Reading substitutions in a minibinder against a bacterial Hsp90 ATPase activator homologue

Target, a bacterial Activator of Hsp90 ATPase homologue 1/2-like C-terminal domain-containing protein: MCYKLNPFSLMPTEITINAIITSDRKKVWEYYTNSSHITSWNFADPSWHCPAAKVDLVAGGKYFARMEAKDGSFGFDFEAIFDEVKDFQSLSYTMPDGRKVKVQFLDKSPNTEVIVVFDAESENPVEMQRDGWQSILNNFKHYVESN

Starting binder, 64 residues: EPLSEQELPMRLQEATVRLAKLKERGEDVDEVMEEIVDELMEDAGSEDPEFRDAMLRLFRRRFA

Predicted structure:
Amino acid sequence: MCYKLNPFSLMPTEITINAIITSDRKKVWEYYTNSSHITSWNFADPSWHCPAAKVDLVAGGKYFARMEAKDGSFGFDFEAIFDEVKDFQSLSYTMPDGRKVKVQFLDKSPNTEVIVVFDAESENPVEMQRDGWQSILNNFKHYVESN
Amino acid sequence: EPLSEQELPMRLQEATVRLAKLKERGEDVDEVMEEIVDELMEDAGSEDPEFRDAMLRLFRRRFA
Repeated sequence: MCYKLNPFSLMPTEITINAIITSDRKKVWEYYTNSSHITSWNFADPSWHCPAAKVDLVAGGKYFARMEAKDGSFGFDFEAIFDEVKDFQSLSYTMPDGRKVKVQFLDKSPNTEVIVVFDAESENPVEMQRDGWQSILNNFKHYVESN
Repeated sequence: EPLSEQELPMRLQEATVRLAKLKERGEDVDEVMEEIVDELMEDAGSEDPEFRDAMLRLFRRRFA
């Protein structure tokens, strides 16, 4: 008898992205987790924006961010539940489809390295997912360094 | 399973980034736009032409 659950859905591919940010870890953490900052960086391309965010920064708390195309054609809510929060060091959350995201904040004084590891969705090419998530992280880096 | 409400905007942004990289390299993005939109229509289980047109307008407005 053949086990017919899709074996790739049981072992998701993880994608790793990173950025070195010329700022201390406390500022990087605050700017990543505070909803008033999240709305300034949480989009992958200038044709999109994030008009609202709300973060309950504890295990079991909700992560919410509104995603909208600037031309008004699409608007959707990004939601997740925090699994673990270690102040200034790391956080992780689970999206409604079960995909996990883990974020580490490594002290590289005077800089911070942010490492994001996330589960890939199975249908979209890995490189498209990597490039999209890296674009958001690069936008975050730019925002922290300029503000 | 159809794309979730959360997956669609992530896919659209990822696609926008891919198209931006192709255009930066001097490549013709028009055919790739239509291929991406057709894949998204299939994954969403949609045949709504207004949905297809909205995605194409989003990309064409960004890259025209």

The site includes a target loop running from F43 to W48, strand residues such as A69, F74 and F76, the loop residue D71, and a helix bearing M128 and D131. The binder faces it mainly with its first and third helices. All structures and binding effects here come from computation, not experiment. Each variant is made from and compared with the reference, the best design so far.

Variant 1. Binder P9, in the first helix, lies against target W48, M67 and F76. What does P9A do? Prediction: the substitution is expected to help, and this variant becomes the reference. Alanine meets target G75 and F76, while binder L58 gains target A69 and binder R18 leaves target M128. Alanine restores the backbone NH that proline lacks, so a more regular helix may explain the gain.

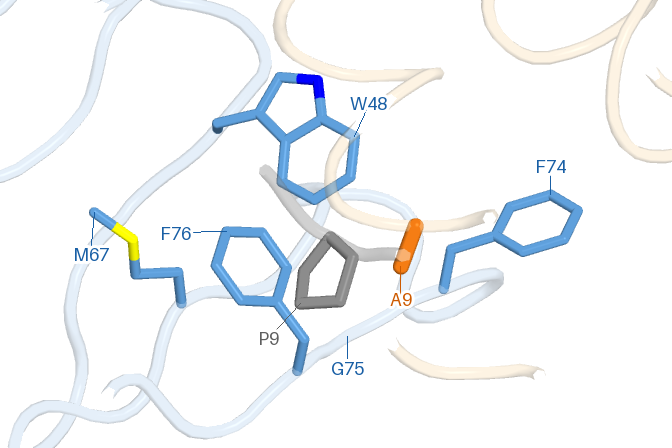
P9A beside target W48, M67, G75 and F76, with the old side chain gray, the new one orange and target residues blue. Only one of the repeated predictions is pictured each time, with dashes for its possible hydrogen bonds; some don't hold up in repeat predictions, and the text doesn't count them.

Variant 2. In the third helix, binder L58 rests on target W48 and A69. How does L58I compare? Prediction: it is predicted to impair binding, so leucine stays. Isoleucine keeps A69 and reaches F74 but loses W48. Branching next to the backbone probably gives it the wrong shape to reach the tryptophan.

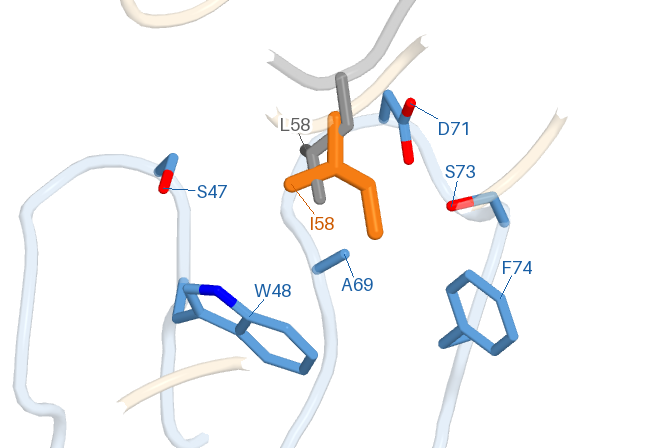
L58I with target W48, A69 and F74.

Variant 3. Binder L12, in the first helix, contacts target W48 and F74. What follows from L12G? Prediction: the effect is predicted to be neutral, and the reference stands. Glycine only grazes W48, but binder T16 now leans on that ring. Neighbours may compensate, making this leucine less essential than its contacts suggest.

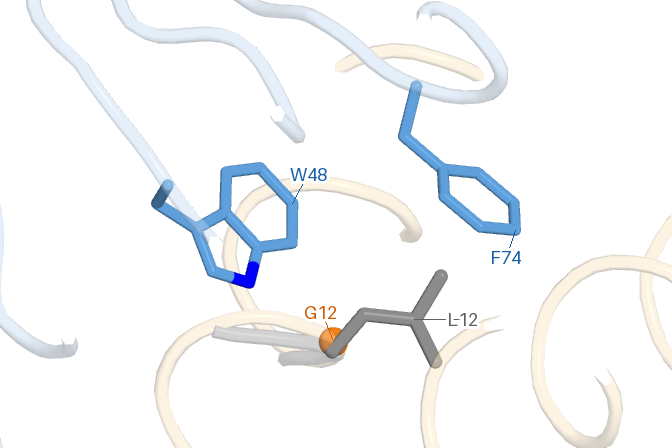
L12G with target W48 and F74.

Variant 4. Binder R62, in the third helix, touches target S47 and forms a salt bridge with target D45. What is the effect of R62E? Prediction: this is expected to hurt, and arginine is retained. Glutamate still meets S47 but brings a negative charge close to D45. Replacing attraction with repulsion is the likely cost.

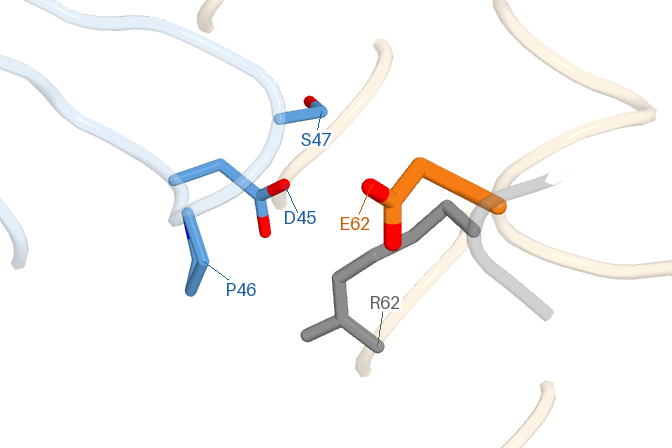
R62E with target D45, P46 and S47.

Variant 5. Return to binder L12 and its partners, target W48 and F74. How does L12Y fare? Prediction: tyrosine is predicted to be deleterious and is not kept. It touches both rings, but binder L58 loses W48. Since glycine is tolerated here, the trouble is probably excess bulk that displaces a neighbour.

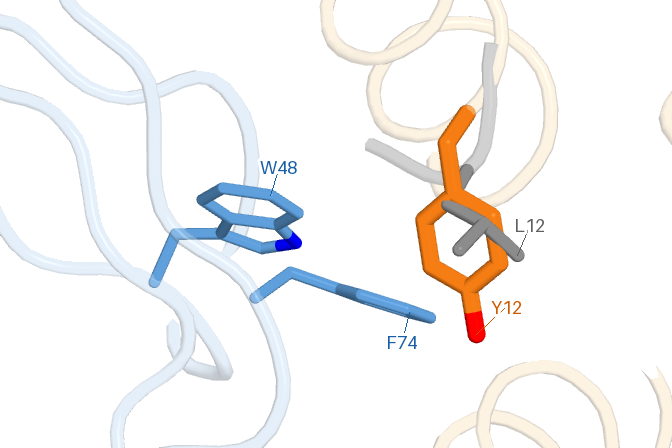
L12Y with target W48 and F74.

Variant 6. Binder M55, in the third helix, sits against target F74. What happens with M55H? Prediction: the variant is predicted to bind less well, leaving the reference unchanged. Histidine still meets F74, but binder F51 loses that residue and binder L58 loses target W48 and A69. A rigid, polar ring seems to disturb packing that flexible methionine allows.

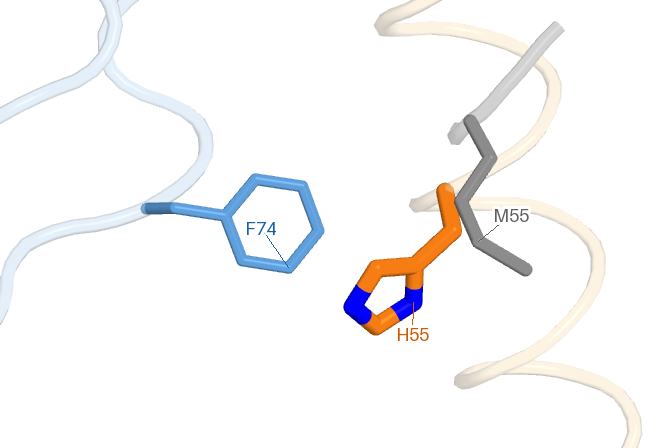
M55H with target F74.

Variant 7. Binder L58 spans target W48 and A69. What does L58A do? Prediction: it is predicted to be harmful and is dropped. Alanine merely brushes target D71, S73 and F74, while binder A54 loses F74 and binder R62 fits less closely against target D45. Both replacements at position 58 give up W48, suggesting that leucine's reach to this ring matters.

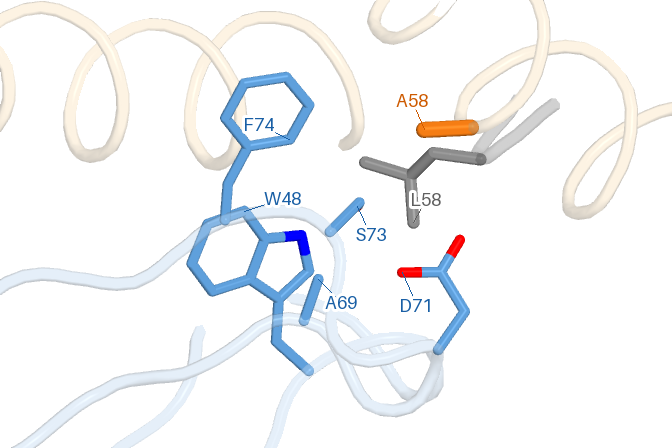
L58A with target W48, A69, D71, S73 and F74.

Variant 8. Binder M55 has target F74 as its partner. How does M55F compare? Prediction: phenylalanine is expected to hurt, so methionine remains. The new ring contacts F74, but binder F51 loses F74 and binder L58 loses target A69. Because a nonpolar ring also does poorly, shape is a likelier problem than polarity alone.

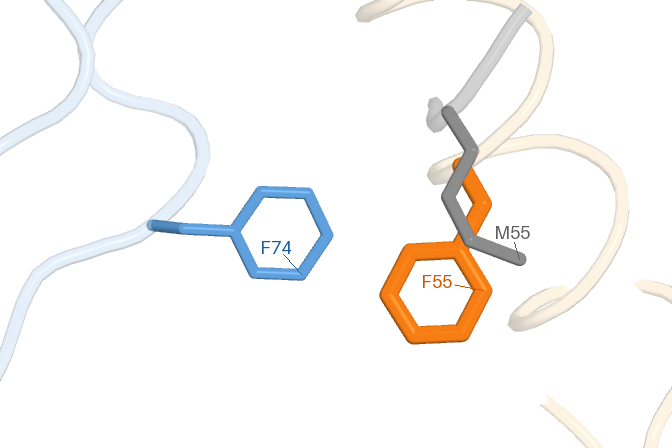
M55F with target F74.

Variant 9. Binder F51, also in the third helix, lies against target F74. What follows from F51L? Prediction: the substitution is predicted to be beneficial, and the new reference carries P9A + F51L. Leucine keeps the F74 contact, so the contacts do not explain the gain. A smaller side chain may simply fit more easily.

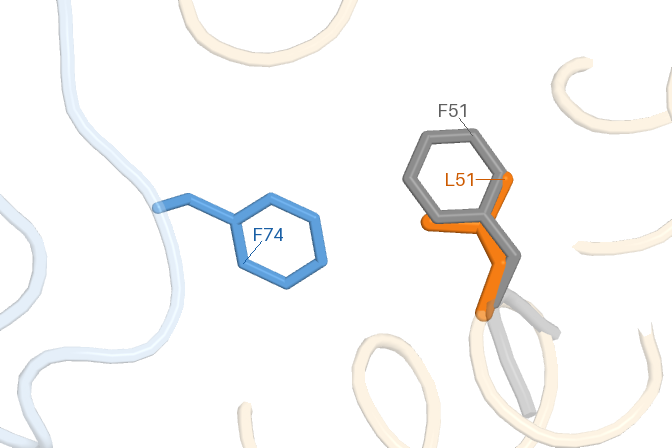
F51L with target F74.

Variant 10. Binder R18, in the first helix, has no lasting contact with the target in the reference. What is the effect of R18Q? Prediction: it is predicted to be neutral and is not adopted. Glutamine touches target M128, a contact that apparently adds little.

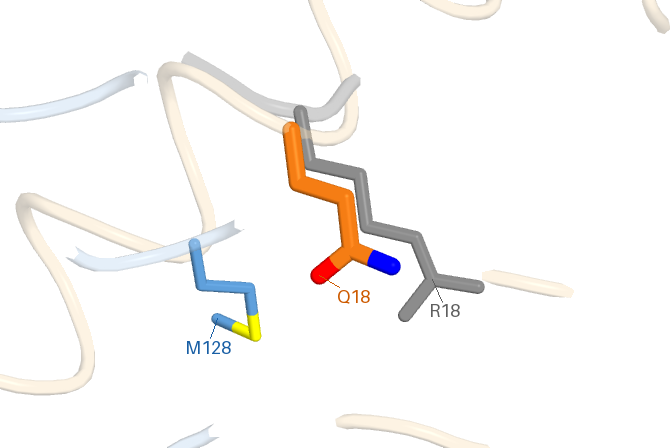
R18Q with target M128.

Variant 11. Binder Q13, in the first helix, contacts target A44 and W48 and hydrogen-bonds to the A44 backbone. How does Q13M fare? Prediction: little change is expected, and glutamine stays. Methionine keeps both neighbours and adds target F76, but the backbone hydrogen bond disappears, as does one from binder T16 to W48. Added nonpolar contact may offset the polar losses.

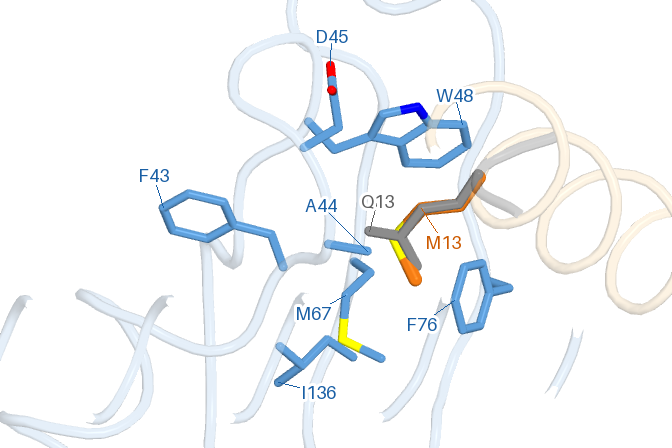
Q13M with target A44, W48 and F76.

Variant 12. Binder E14, in the first helix, hydrogen-bonds to target N124, touches M128 and lies near the like charge of E121. What does E14F do? Prediction: it is predicted to be harmless but no better, so the reference holds. Phenylalanine spreads across target A44, M128, Q129, G132 and W133. The N124 hydrogen bond is lost, along with that between binder T16 and target W48, perhaps cancelling the benefit of broader contact.

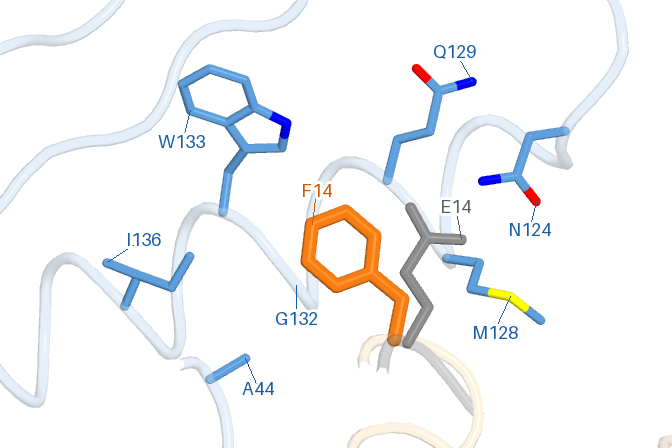
E14F with target A44, N124, M128, Q129, G132 and W133.

Variant 13. Binder R11, in the first helix, leans on target N124. What happens with R11N? Prediction: the modelled effect is neutral, and arginine is kept. Asparagine hydrogen-bonds to N124 while binder E14 stops doing so, which looks like an even exchange.

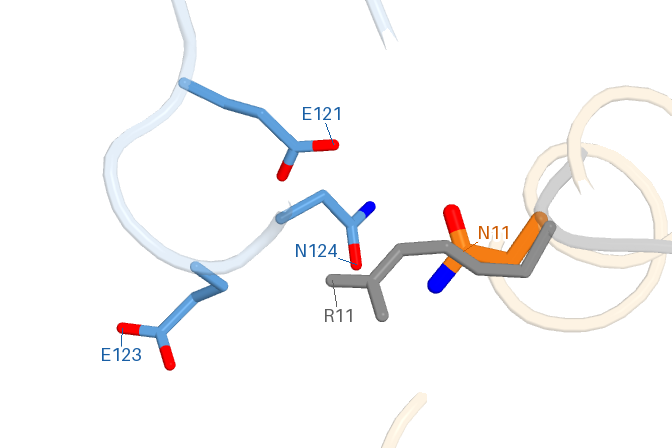
R11N with target E121, E123 and N124.

Variant 14. Early in the first helix, binder Q6 touches target F76 and hydrogen-bonds to the backbone of target D77. How does Q6D compare? Prediction: it is expected neither to help nor to hurt, and is not carried forward. Aspartate preserves both interactions while placing its charge near that of D77. Exposure to solvent may soften the repulsion.

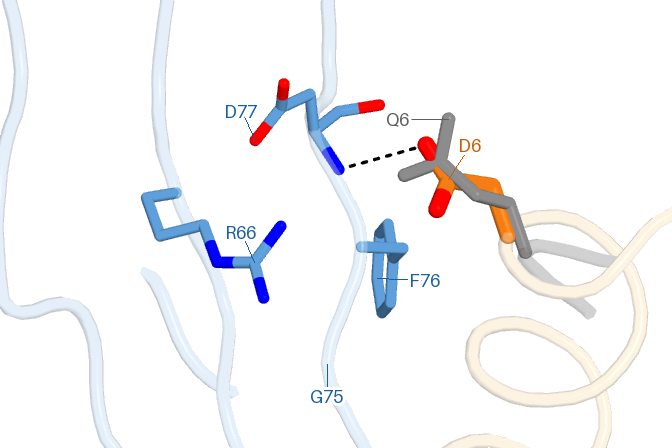
Q6D with target F76 and D77.

Variant 15. Binder M10, in the first helix, rests against target F76. What follows from M10Q? Prediction: binding is predicted to be about the same, and the reference is unchanged. Glutamine also meets F76, suggesting that a polar side chain of similar length can serve here.

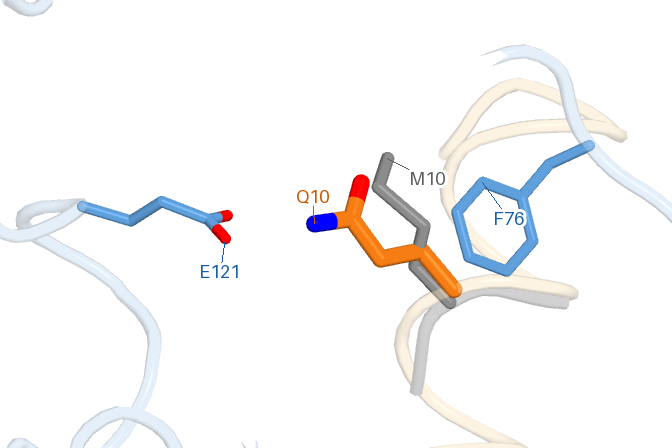
M10Q with target F76 and E121.

Variant 16. Consider again binder Q6, which contacts target F76 and the D77 backbone. What is the effect of Q6E? Prediction: this substitution is predicted to be neutral, so glutamine remains. Glutamate keeps F76 and forms a salt bridge with target R66, but loses the backbone hydrogen bond and sits near negatively charged D77. These effects plausibly balance.

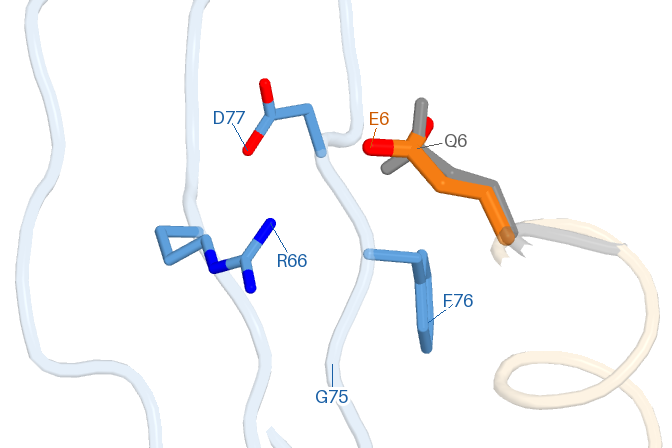
Q6E with target R66, F76 and D77.

Variant 17. Binder A9 sits against target G75 and F76. How does A9G fare? Prediction: glycine is predicted to impair binding, and alanine stays. Only faint contact with target W48 and F76 remains, binder Q6 shifts its hydrogen bond from the target's D77 backbone to that of E79, and binder L58 loses target A69. Alanine probably surpasses both glycine and proline by combining a small contact surface with a strong preference for helices.

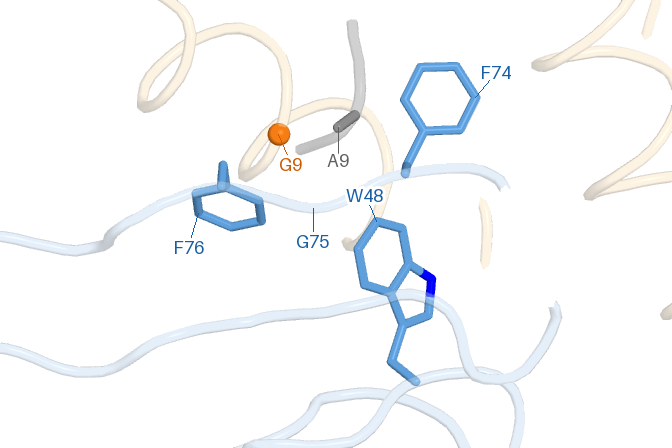
A9G with target W48, G75 and F76.

Variant 18. Binder R61, in the third helix, forms a salt bridge with target D71. What does R61N do? Prediction: it is predicted to be harmless, though without a gain it is not kept. Asparagine makes no persistent target contact, so this salt bridge appears dispensable.

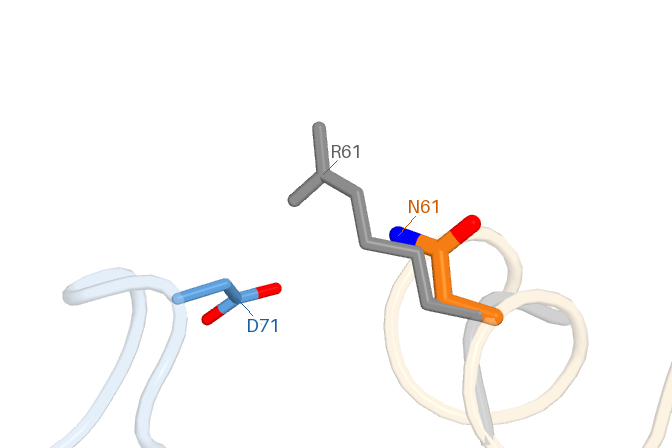
R61N with target D71.

Variant 19. Binder A15, in the first helix, only skims target M128. What happens with A15D? Prediction: no real change is expected, and the reference stands. Aspartate likewise skims M128, and binder R11 gains a hydrogen bond to target N124. Position 15 probably lies too far toward the edge to matter much.

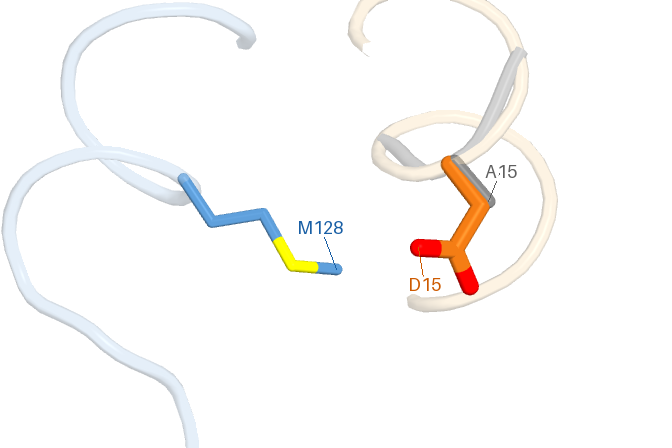
A15D with target M128.

The best design overall carries P9A + F51L. It is predicted to be far superior to the starting binder, and its interface is modelled with confidence.

Final binder: EPLSEQELAMRLQEATVRLAKLKERGEDVDEVMEEIVDELMEDAGSEDPELRDAMLRLFRRRFA

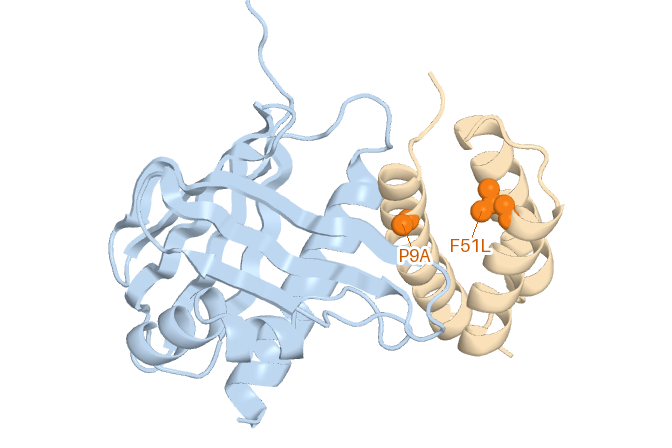
The final complex, with the target pale blue, the binder pale orange and the side chains changed by P9A + F51L as orange spheres.

The predictions favor a binder that fits nonaromatic, nonpolar side chains around target W48, F74 and F76. At binder position 9 they prefer alanine to proline or glycine. Along the third helix they prefer leucine at 51 and methionine at 55 against target F74, and leucine at 58 against target W48 and A69. They also favor arginine at 62, paired with target D45.

Binder positions 6, 10, 11, 13, 14, 15, 18 and 61 tolerate the substitutions tried, as does position 12 for glycine, although none of these brings a predicted gain. The predictions argue against rings at 12, 51 and 55, against isoleucine or alanine at 58, and against a negative charge at 62 facing target D45.